User: How does an antibody fit a surface where greasy isoleucines and aromatic rings lie among acidic and basic side chains? The target is a bacterial ChrR-like cupin domain-containing protein, and the binder is an antibody Fv.

Target: MLDEAVNCNSMEWQEAGEPYYRGTQIKILREDKDGRSVILKLPKGFRMEGHTHIHNEQHFILKGQYEMNGQVFSQGTYQLIHTDMTHGPFTSETGAEVLIIWQKS

Starting design: VH: QVQLVQSGAEVKKPGASVKVSCKASGYTLTFGLINWMRQAPGQGLEWMGWIIIFNRKTTYADKFQGRVTFTLDTSISTAYMELSRLRSDDTAVYYCARSAPDMIELEYWGQGTLVTVSS VL: DVVMTQSPLSLPVTLGQPASISCRSSQSLLHSDGHTYLHWYLQKPGQSPQLLIYLASKRKSGVPDRFSGSGSGTDFTLKISRVEAEDVGVYYCMQDLTDPYTFGQGTKLEIK

This is the structural model for those sequences.
């Protein structure tokens, strides 16, 4: 299996769809049966209700910021979101671009 | 929140093909997997395979390899299963099911499509 | 292929009484991620299957707490603490640890 590389700047944004807030856009870097790597573009006024994940997620904020549990996370922040806990709600007043990675370990 | 609406029942003759549709009602299909299953009358459930929405990569169960094709039309949020060279033992209810983003692969099921193969 | 074996295949139960369904897999369903990839579905008469229990013991949102799942490795149990009329149907265990995904034969629960 060869290593894979994609340049997200050569990709077009597409609508993310449910369960994401309307106007959320996505670039899919990788998806297979066991995992997904994406960039989400959160619109101004983004909100997402809290929910439980069954896999850990890694977030890296590429641009802008979002808020969770009263705390603001801005560009350059890495966040490991642990499984089996309810997280959120997530909001972004000004919008953000976030790298999100999960994989079945 | 996720609804899958399948096409109506079909009656086919042996040797024909059938194409079953599975429409995601109320949202865009952008990522995730669509699985297909069938259930012969009075019998249990049988997995036929899946398609990855993002890249159209498919996996077919060995039993159906060479006779089944999964496709997508994302412009109308619809997945398709086509089964060719039909035999009487292909008579079954066919189901699509979608994984949620959180990896519960068969969480949401369509209502089923009865395909009857008879001469 | 992983063989999923359910018992009993027919389960008449008096309304209000407990019910228990066994599922056995031919291989361990424990993944290195710590999860056990065993799920329980109910197919009510005339309906498509619906998820009840995922990852052996986790109840899907909206499923009554009278349903519980337990077990590990190759031996699994679905329990209903007090059977209600709406619980009638066929129960399936299913594994999605490895391809092909496989289902048990089903357990038909009826009120006697």
């Amino acid at each position: 299996m060869l290593d894979e590389a994609v340049n997200c700047n050569s990709m077009e944004w597409q609508e993310a769809g449910e369960p994401y807030y309307r106007g959320t856009q996505i670039k899919i870097l990788r998806e297979d049966k066991d995992g997904r790597s994406v960039i989400l573009k959160l619109p101004k006024g983004f909100r997402m209700e809290g929910h439980t994940h069954i896999h850990n997620e890694q977030h890296f904020i590429l641009k802008g910021q979002y808020e969770m549990n009263g705390q603001v996370f801005s560009q350059g922040t890495y966040q490991l979101i642990h499984t089996d806990m309810t997280h959120g709600p997530f909001t972004s007043e000004t919008g953000a671009e976030v790298l999100i990675i999960w994989q079945k370990s | 929140q996720v609804q899958l609406v399948q096409s109506g029942a079909e009656v086919k003759k042996p040797g024909a093909s059938v194409k079953v549709s599975c429409k995601a009602s109320g949202y865009t299909l952008t990522f995730g997997l669509i699985n297909w299953m069938r259930q012969a009358p009075g019998q249990g459930l049988e997995w036929m395979g899946w398609i990855i929405i993002f890249n159209r990569k498919t996996t077919y169960a060995d039993k159906f390899q060479g006779r089944v094709t999964f496709t997508l039309d994302t412009s109308i949020s619809t997945a398709y299963m086509e089964l060719s060279r039909l035999r009487s033992d292909d008579t079954a209810v066919y189901y699509c099911a979608r994984s949620a983003p959180d990896m519960i692969e068969l969480e949401y099921w369509g209502q089923g499509t009865l395909v009857t193969v008879s001469s | 292929d992983v063989v999923m074996t359910q018992s009993p295949l027919s389960l008449p139960v008096t309304l209000g009484q407990p019910a228990s369904i066994s599922c056995r897999s031919s291989q361990s369903l424990l993944h290195s991620d710590g999860h056990t990839y065993l799920h329980w579905y109910l197919q009510k008469p005339g309906q498509s299957p619906q998820l009840l229990i995922y990852l052996a013991s986790k109840r899907k949102s909206g499923v009554p707490d009278r349903f519980s799942g337990s077990g590990s490795g190759t031996d699994f149990t679905l329990k209903i603490s007090r059977v209600e009329a709406e619980d009638v149907g066929v129960y399936y265990c299913m594994q999605d640890l490895t391809d092909p995904y496989t289902f048990g034969q089903g357990t038909k629960l009826e009120i006697k």

Model: It has to cover the nonpolar patches while leaving charged groups with a partner or access to water. All structures and binding outcomes here are computed, and none has been measured. HC and LC mark the binder's heavy and light chains, each numbered sequentially. Every step is compared with the working design, the best so far, which begins as your starting sequence.

User: Is LC Tyr101 to Lys an upgrade over the working design for binding?

Model: No, it's predicted to be a sideways move. This CDR-L3 tyrosine rests against target Lys33 and hydrogen bonds to it, whereas lysine finds no lasting partner. Those contacts appear dispensable here, but with nothing gained, tyrosine stays.

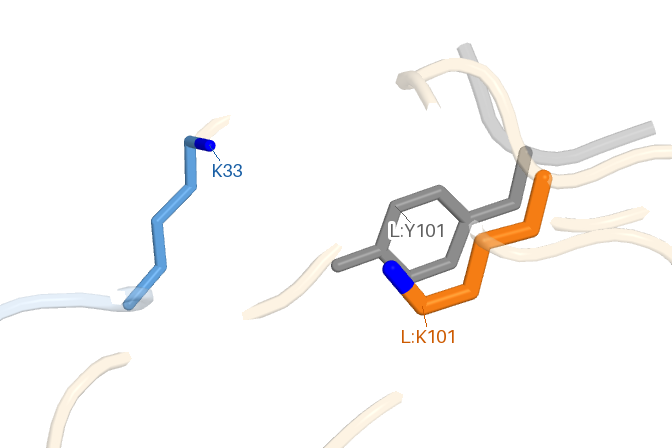
LC Tyr101 to Lys beside target Lys33, with the old side chain gray, the new one orange and the target blue. Here and below, any dashes link polar atoms that lie close in one sampled model; some don't hold up in repeat predictions, and the text doesn't count them.

User: Rate HC Trp50 to Lys as a modification to binding.

Model: Harmful, most likely, with a large predicted loss. The CDR-H2 tryptophan lies against target Lys33, and the mutant has no reliable bound arrangement. Replacing a broad ring with a positive charge beside another lysine plausibly turns attraction into repulsion.

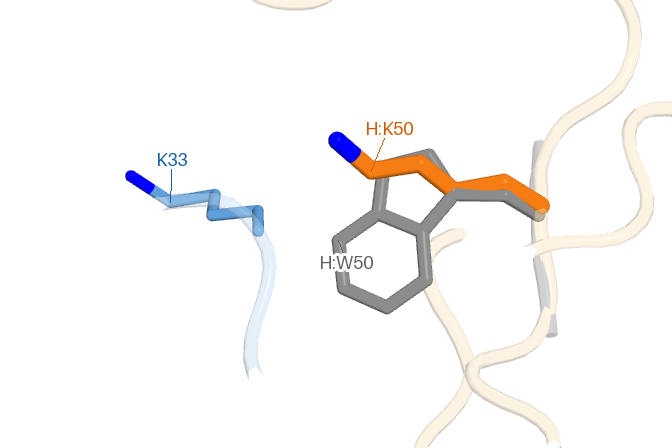
HC Trp50 to Lys, with target Lys33.

User: How do HC Tyr27 to Ile and LC Asp99 to Tyr together alter recognition of the target?

Model: Predicted recognition is essentially unchanged. In CDR-H1, isoleucine meets target Glu18 as tyrosine does. In CDR-L3, the new tyrosine leans on target Lys33, which aspartate only grazes, and HC Ile52 also reaches target Glu31. The added contact brings no clear benefit, so neither mutation is kept.

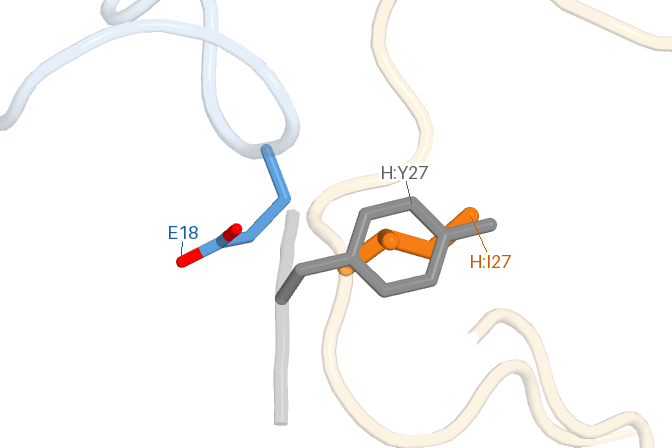
HC Tyr27 to Ile, with target Glu18.

User: Is HC Phe54 to Val an upgrade?

Model: No, it's a predicted downgrade. The CDR-H2 ring spans target Ile28 and Glu31, both in strands, while valine reaches only Ile28. LC Tyr101 also loses its packing against target Lys33. A short, branched side chain seems a poor substitute for the flat ring.

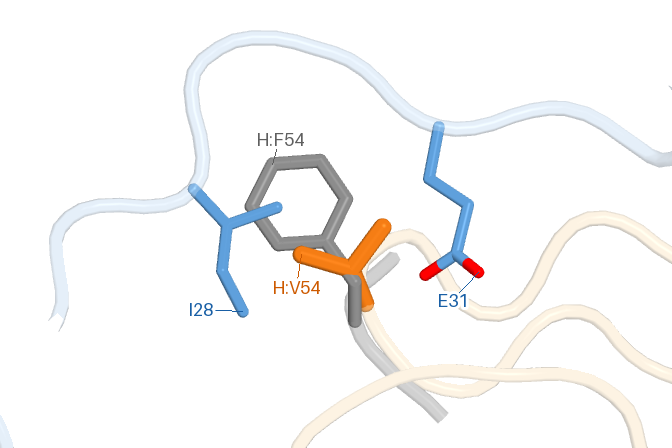
HC Phe54 to Val, with target Ile28 and Glu31.

User: How would you rate HC Thr30 to Arg?

Model: Most likely harmful, as modelled binding is worse. This CDR-H1 threonine sits against target Gln14 and hydrogen bonds to the backbone of target Ala16. Arginine may be too long for that close approach, though its complex is too uncertain to show why.

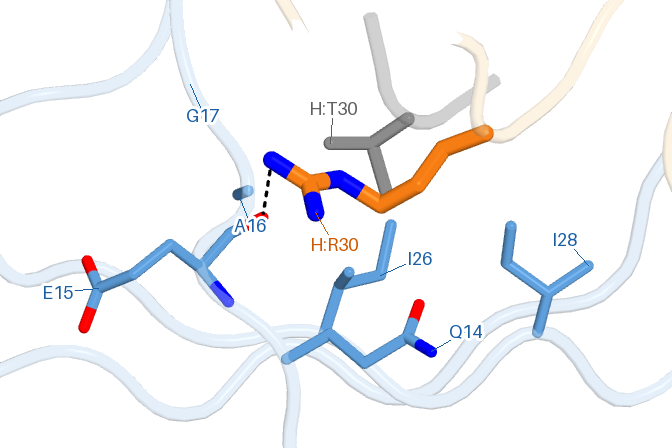
HC Thr30 to Arg, with target Gln14, Ala16, Ile26 and their neighbours.

User: What does LC His35 to Asp do to recognition?

Model: Predicted recognition worsens sharply. The CDR-L1 histidine hydrogen bonds to the backbone of target Ile54, and no dependable placement emerges with aspartate. A carboxylate may be unable to replace that bond, and could also repel nearby target Asp84.

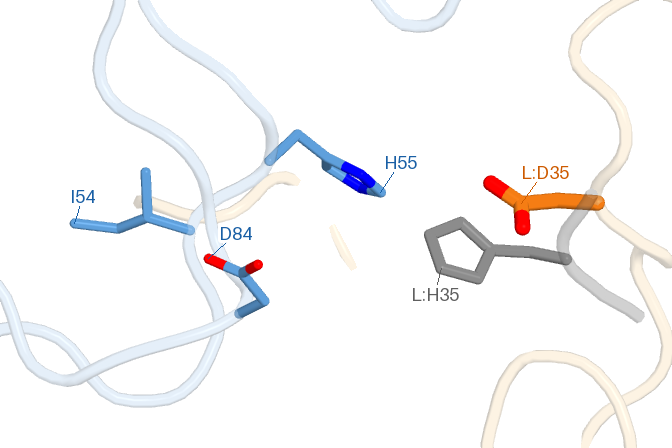
LC His35 to Asp, with target Ile54, His55 and Asp84.

User: Does LC Thr98 to Ser upgrade the working design?

Model: No, the prediction is a sideways move. Neither residue holds a contact with the target from this CDR-L3 position, so removing a methyl group probably changes little at the interface.

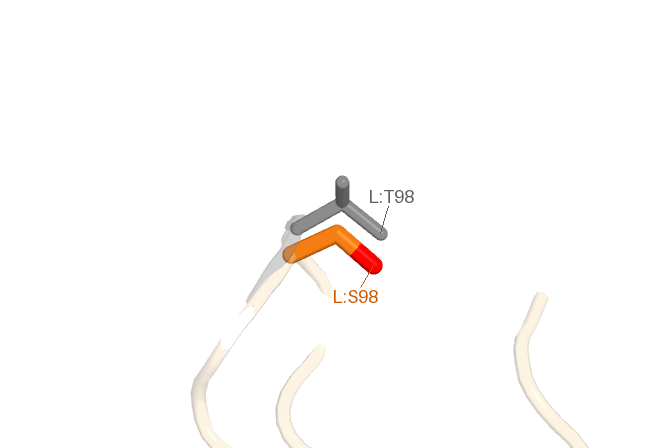
LC Thr98 to Ser, with no target residue close enough to draw.

User: Rate HC Met103 to Gln for binding.

Model: Neutral, most likely, by prediction. The CDR-H3 methionine nestles against target Ile54, His55 and Trp102, whereas glutamine hydrogen bonds to the backbone of target Thr52. Next door, HC Asp102 gains a salt bridge with target Arg36 but approaches the like charge of target Glu57. Gains and losses may cancel, and methionine stays.

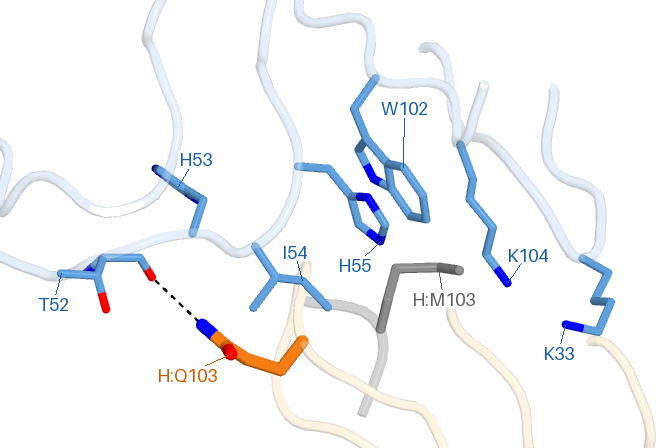
HC Met103 to Gln, with target residues including Thr52, Ile54, His55 and Trp102.

User: How does recognition respond to HC Phe54 to Ile plus HC Glu105 to Asp?

Model: It is predicted to worsen greatly. In the working design, the phenylalanine covers target Ile28 and Glu31, while the CDR-H3 glutamate just brushes target Lys33. The double mutant settles into no trustworthy complex. Losing the ring is the natural suspect after the valine result, but this step cannot separate the mutations.

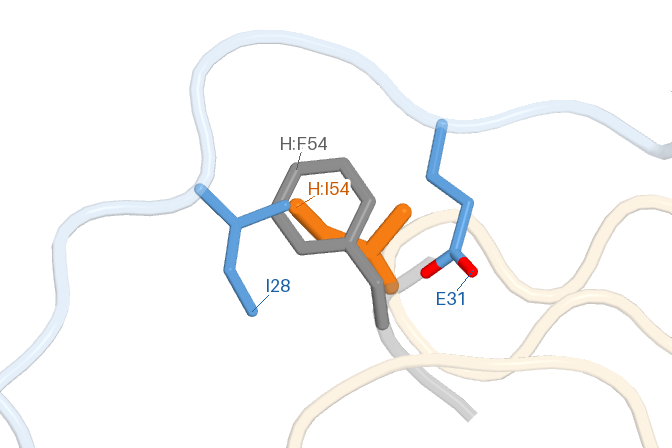
HC Phe54 to Ile, with target Ile28 and Glu31.

User: Is HC Met103 to Ile an upgrade?

Model: No, computed binding moves sideways. Isoleucine gives up methionine's packing against target Ile54, His55 and Trp102, only skimming Ile54. HC Asp102 nears target Glu57, and LC Tyr101 no longer rests on target Lys33. Taken with glutamine, this suggests that methionine's particular fit is not essential.

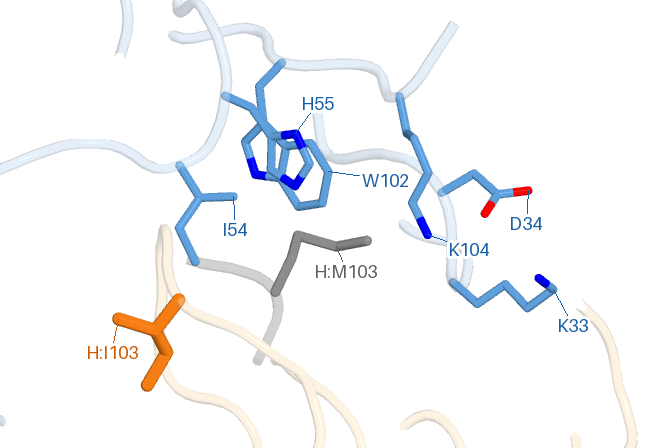
HC Met103 to Ile, with target residues including Ile54, His55 and Trp102.

User: Rate the pair HC Tyr27 to Lys and LC Asp99 to Gln.

Model: Most likely neutral for predicted binding. Lysine loses tyrosine's contact with target Glu18 despite its complementary charge, and glutamine stays as marginal to target Lys33 as aspartate. HC Asp102 gains a hydrogen bond to target His53 while nearing target Glu57, and LC Tyr101 loses its packing on target Lys33. The pair is not carried forward.

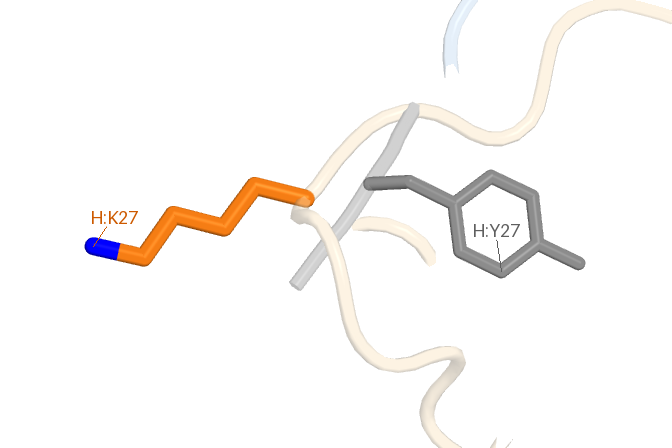
HC Tyr27 to Lys, with the old binder laid onto the new pose and no target residue close enough to draw.

User: How does LC Lys58 to Pro alter recognition?

Model: Modelled recognition is about the same. The CDR-L2 lysine forms a salt bridge with target Asp84, while proline has no stable contact. Packing also lapses between LC Leu55 and target Ile54, and between LC Tyr101 and target Lys33. The contacts don't explain why these losses are tolerated.

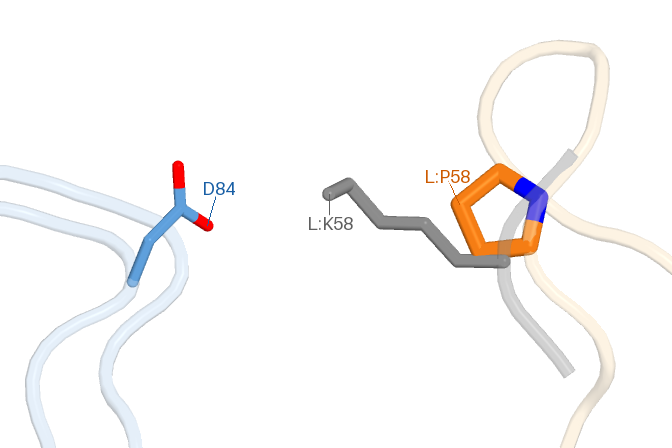
LC Lys58 to Pro, with target Asp84.

User: Is HC Phe54 to Ile an upgrade on its own?

Model: No, it's a large predicted downgrade. With the ring over target Ile28 and Glu31 gone, the binder cannot be placed reliably, so this mutation is damaging even with HC Glu105 intact. Valine and isoleucine both branch near the backbone and both fare worse, suggesting that shape matters here beyond greasiness. The working design is still the starting one.

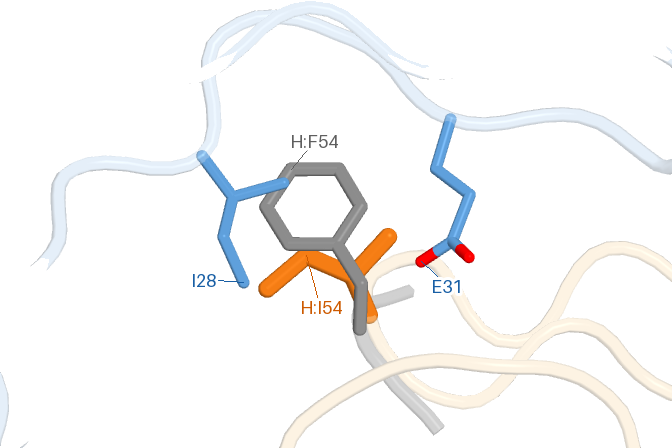
HC Phe54 to Ile, beside target Ile28 and Glu31.

User: Rate HC Phe31 to Tyr combined with LC Pro100 to Thr.

Model: Beneficial, most likely: predicted binding improves, and both enter the working design. In CDR-H1, tyrosine keeps phenylalanine's contacts with target Tyr20, Ile26, Ile28 and Arg36. In CDR-L3, neither proline nor threonine steadily engages the target. Elsewhere, HC Met103 meets target Gly35 and the LC Asp96 backbone hydrogen bonds to target Lys33, while LC Leu55 leaves target Ile54. The loops may settle differently, but neither mutation can be credited alone.

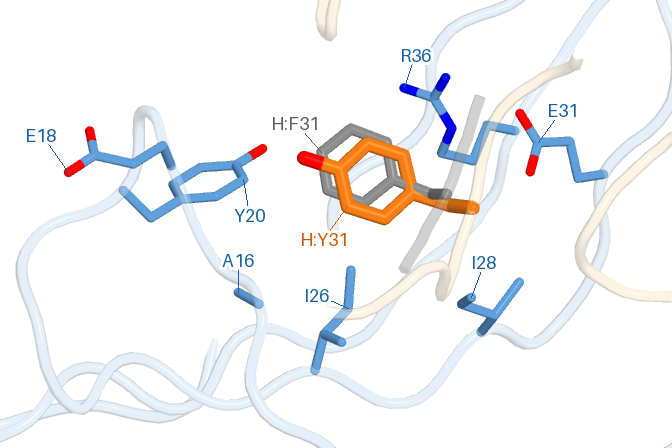
HC Phe31 to Tyr, with target residues including Tyr20, Ile26, Ile28 and Arg36.

User: What happens to recognition with HC Tyr31 to Gly and HC Gly32 to Pro?

Model: Predicted recognition becomes far worse. Glycine vacates the patch of target Tyr20, Ile26, Ile28 and Arg36, merely grazing target Glu31. Proline presses against that glutamate but lacks the backbone hydrogen bond HC Gly32 makes to it, consistent with having no amide hydrogen. HC Pro101 also loses its packing on target Pro19 and its backbone bond to target Arg36. New contacts from HC Phe54 to target Leu29 and LC Leu55 to target Ile54 apparently cannot compensate. Either mutation could be responsible, and both are dropped.

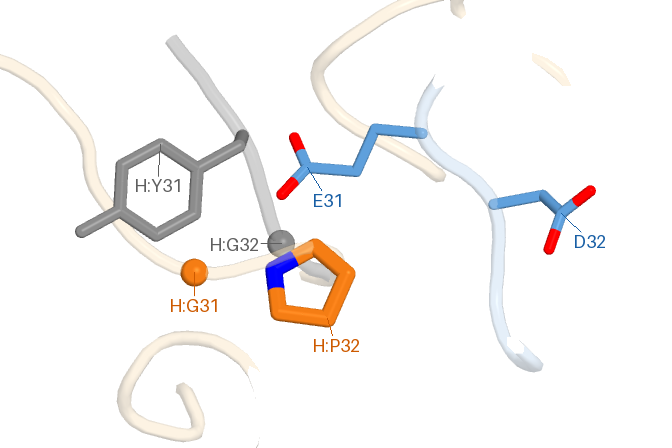
HC Tyr31 to Gly and HC Gly32 to Pro near target Glu31 and Asp32, with the old binder laid onto the new pose.

User: Is HC Ala100 to Ile an upgrade?

Model: Yes, it's a predicted upgrade, and it is kept. The CDR-H3 alanine scarcely reaches target Arg36, and isoleucine only lightly touches target Glu18, Pro19 and Arg36. Around it, HC Tyr31 and HC Asn55 gain hydrogen bonds to the target backbone at Glu18 and Glu31, respectively. HC Pro101 trades target Pro19 and Arg36 for target Trp102, and HC Met103 leaves target Gly35. The extra bulk may help indirectly, by reseating the loop.

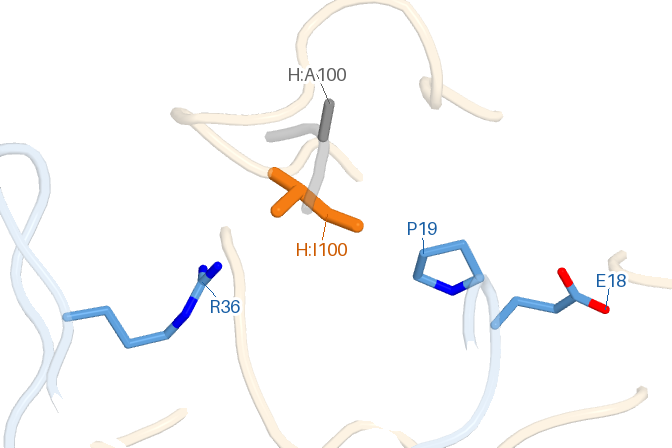
HC Ala100 to Ile, with target Glu18, Pro19 and Arg36.

User: Rate HC Asp102 to Arg together with LC Tyr54 to Ser.

Model: Harmful, most likely, and by a wide predicted margin. Although close to target Glu57, the CDR-H3 aspartate makes a salt bridge with target Arg36, hydrogen bonds to target His53 and Trp102, and pairs backbones with target Ile54. Arginine simply lies against target His55 and Trp102. Serine loses the framework tyrosine's faint contact with target Thr52 and Ile54.

New hydrogen bonds form at target Ala16 and Glu18, but HC Tyr27, Asn55 and Met103 lose contacts. Dismantling the aspartate's polar network is the likelier cause, though it isn't isolated. Neither mutation is kept.

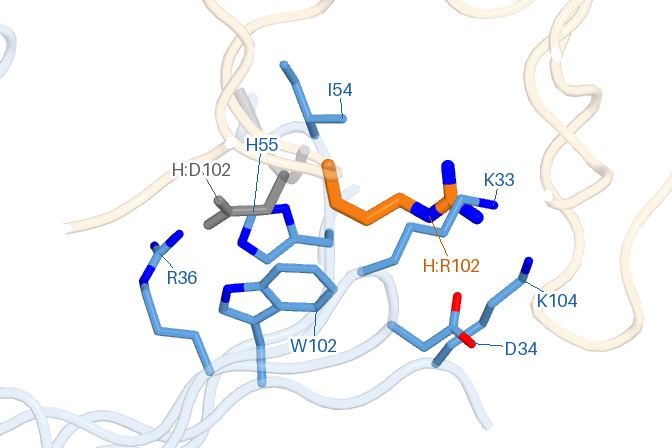
HC Asp102 to Arg, with target residues including Arg36, Ile54, His55 and Trp102.

User: How does HC Tyr31 to Ile alter recognition?

Model: Predicted recognition improves, and isoleucine joins the working design. It retains target Tyr20, Ile28 or Arg36 contacts of the kind the aromatic residues make here, touching each of them, while giving up tyrosine's packing on target Ala16 and Ile26 and its bond to the Glu18 backbone. HC Thr30 now fits against target Ala16 and HC Ile100 against target Pro19, while HC Tyr27 leaves target Gly17. A more compact hydrophobic side chain may let its neighbours draw closer.

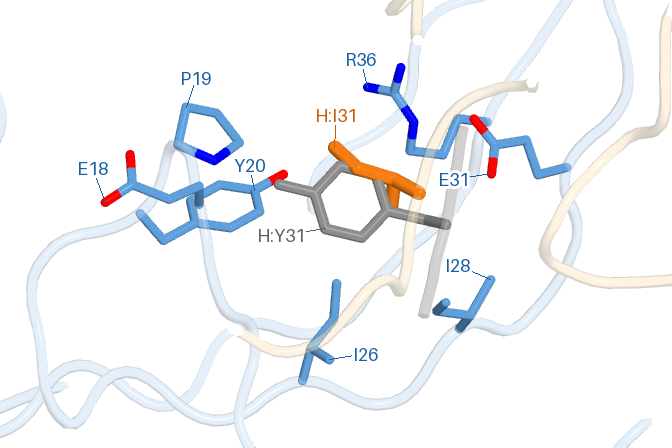
HC Tyr31 to Ile, with target residues including Pro19, Tyr20, Ile28 and Arg36.

User: Which design is best overall?

Model: The one carrying HC Phe31 to Ile, HC Ala100 to Ile and LC Pro100 to Thr. Its predicted binding is far better than the starting design's, and its interface is modelled with confidence.

Final design: VH: QVQLVQSGAEVKKPGASVKVSCKASGYTLTIGLINWMRQAPGQGLEWMGWIIIFNRKTTYADKFQGRVTFTLDTSISTAYMELSRLRSDDTAVYYCARSIPDMIELEYWGQGTLVTVSS VL: DVVMTQSPLSLPVTLGQPASISCRSSQSLLHSDGHTYLHWYLQKPGQSPQLLIYLASKRKSGVPDRFSGSGSGTDFTLKISRVEAEDVGVYYCMQDLTDTYTFGQGTKLEIK

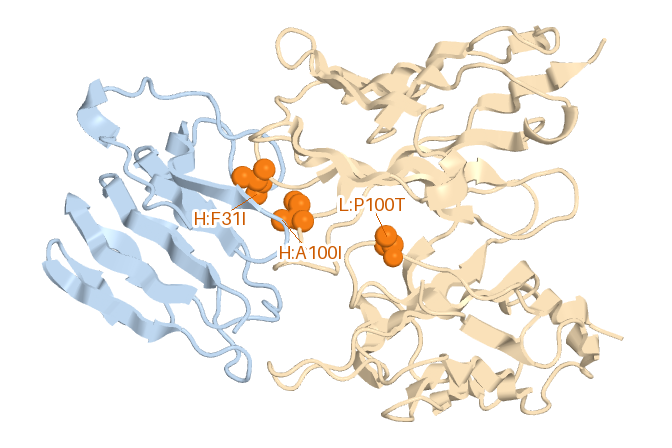
The whole final complex, with the target pale blue, the binder pale orange and side chains that differ from the start as orange spheres.

User: What does this target want from a binder?

Model: The predictions favor well-shaped nonpolar side chains: isoleucine at HC 31 against target Tyr20, Ile28 and Arg36, isoleucine at HC 100 beside target Pro19, and rings at HC Phe54 and HC Trp50, facing target Ile28 and Lys33, respectively. They also favor keeping the hydrogen bonds from HC Thr30 and LC His35 to the target backbone. HC Gly32 and HC Asp102 look worth preserving, although that evidence comes from paired mutations.

HC 27 and 103 and LC 58, 98, 99 and 101 tolerate the replacements tried, without clear gain. The predictions argue against valine or isoleucine at HC 54, long positive side chains at HC 30 or 50, and aspartate at LC 35. They likewise disfavor glycine at HC 31 paired with proline at HC 32, and arginine at HC 102 paired with serine at LC 54.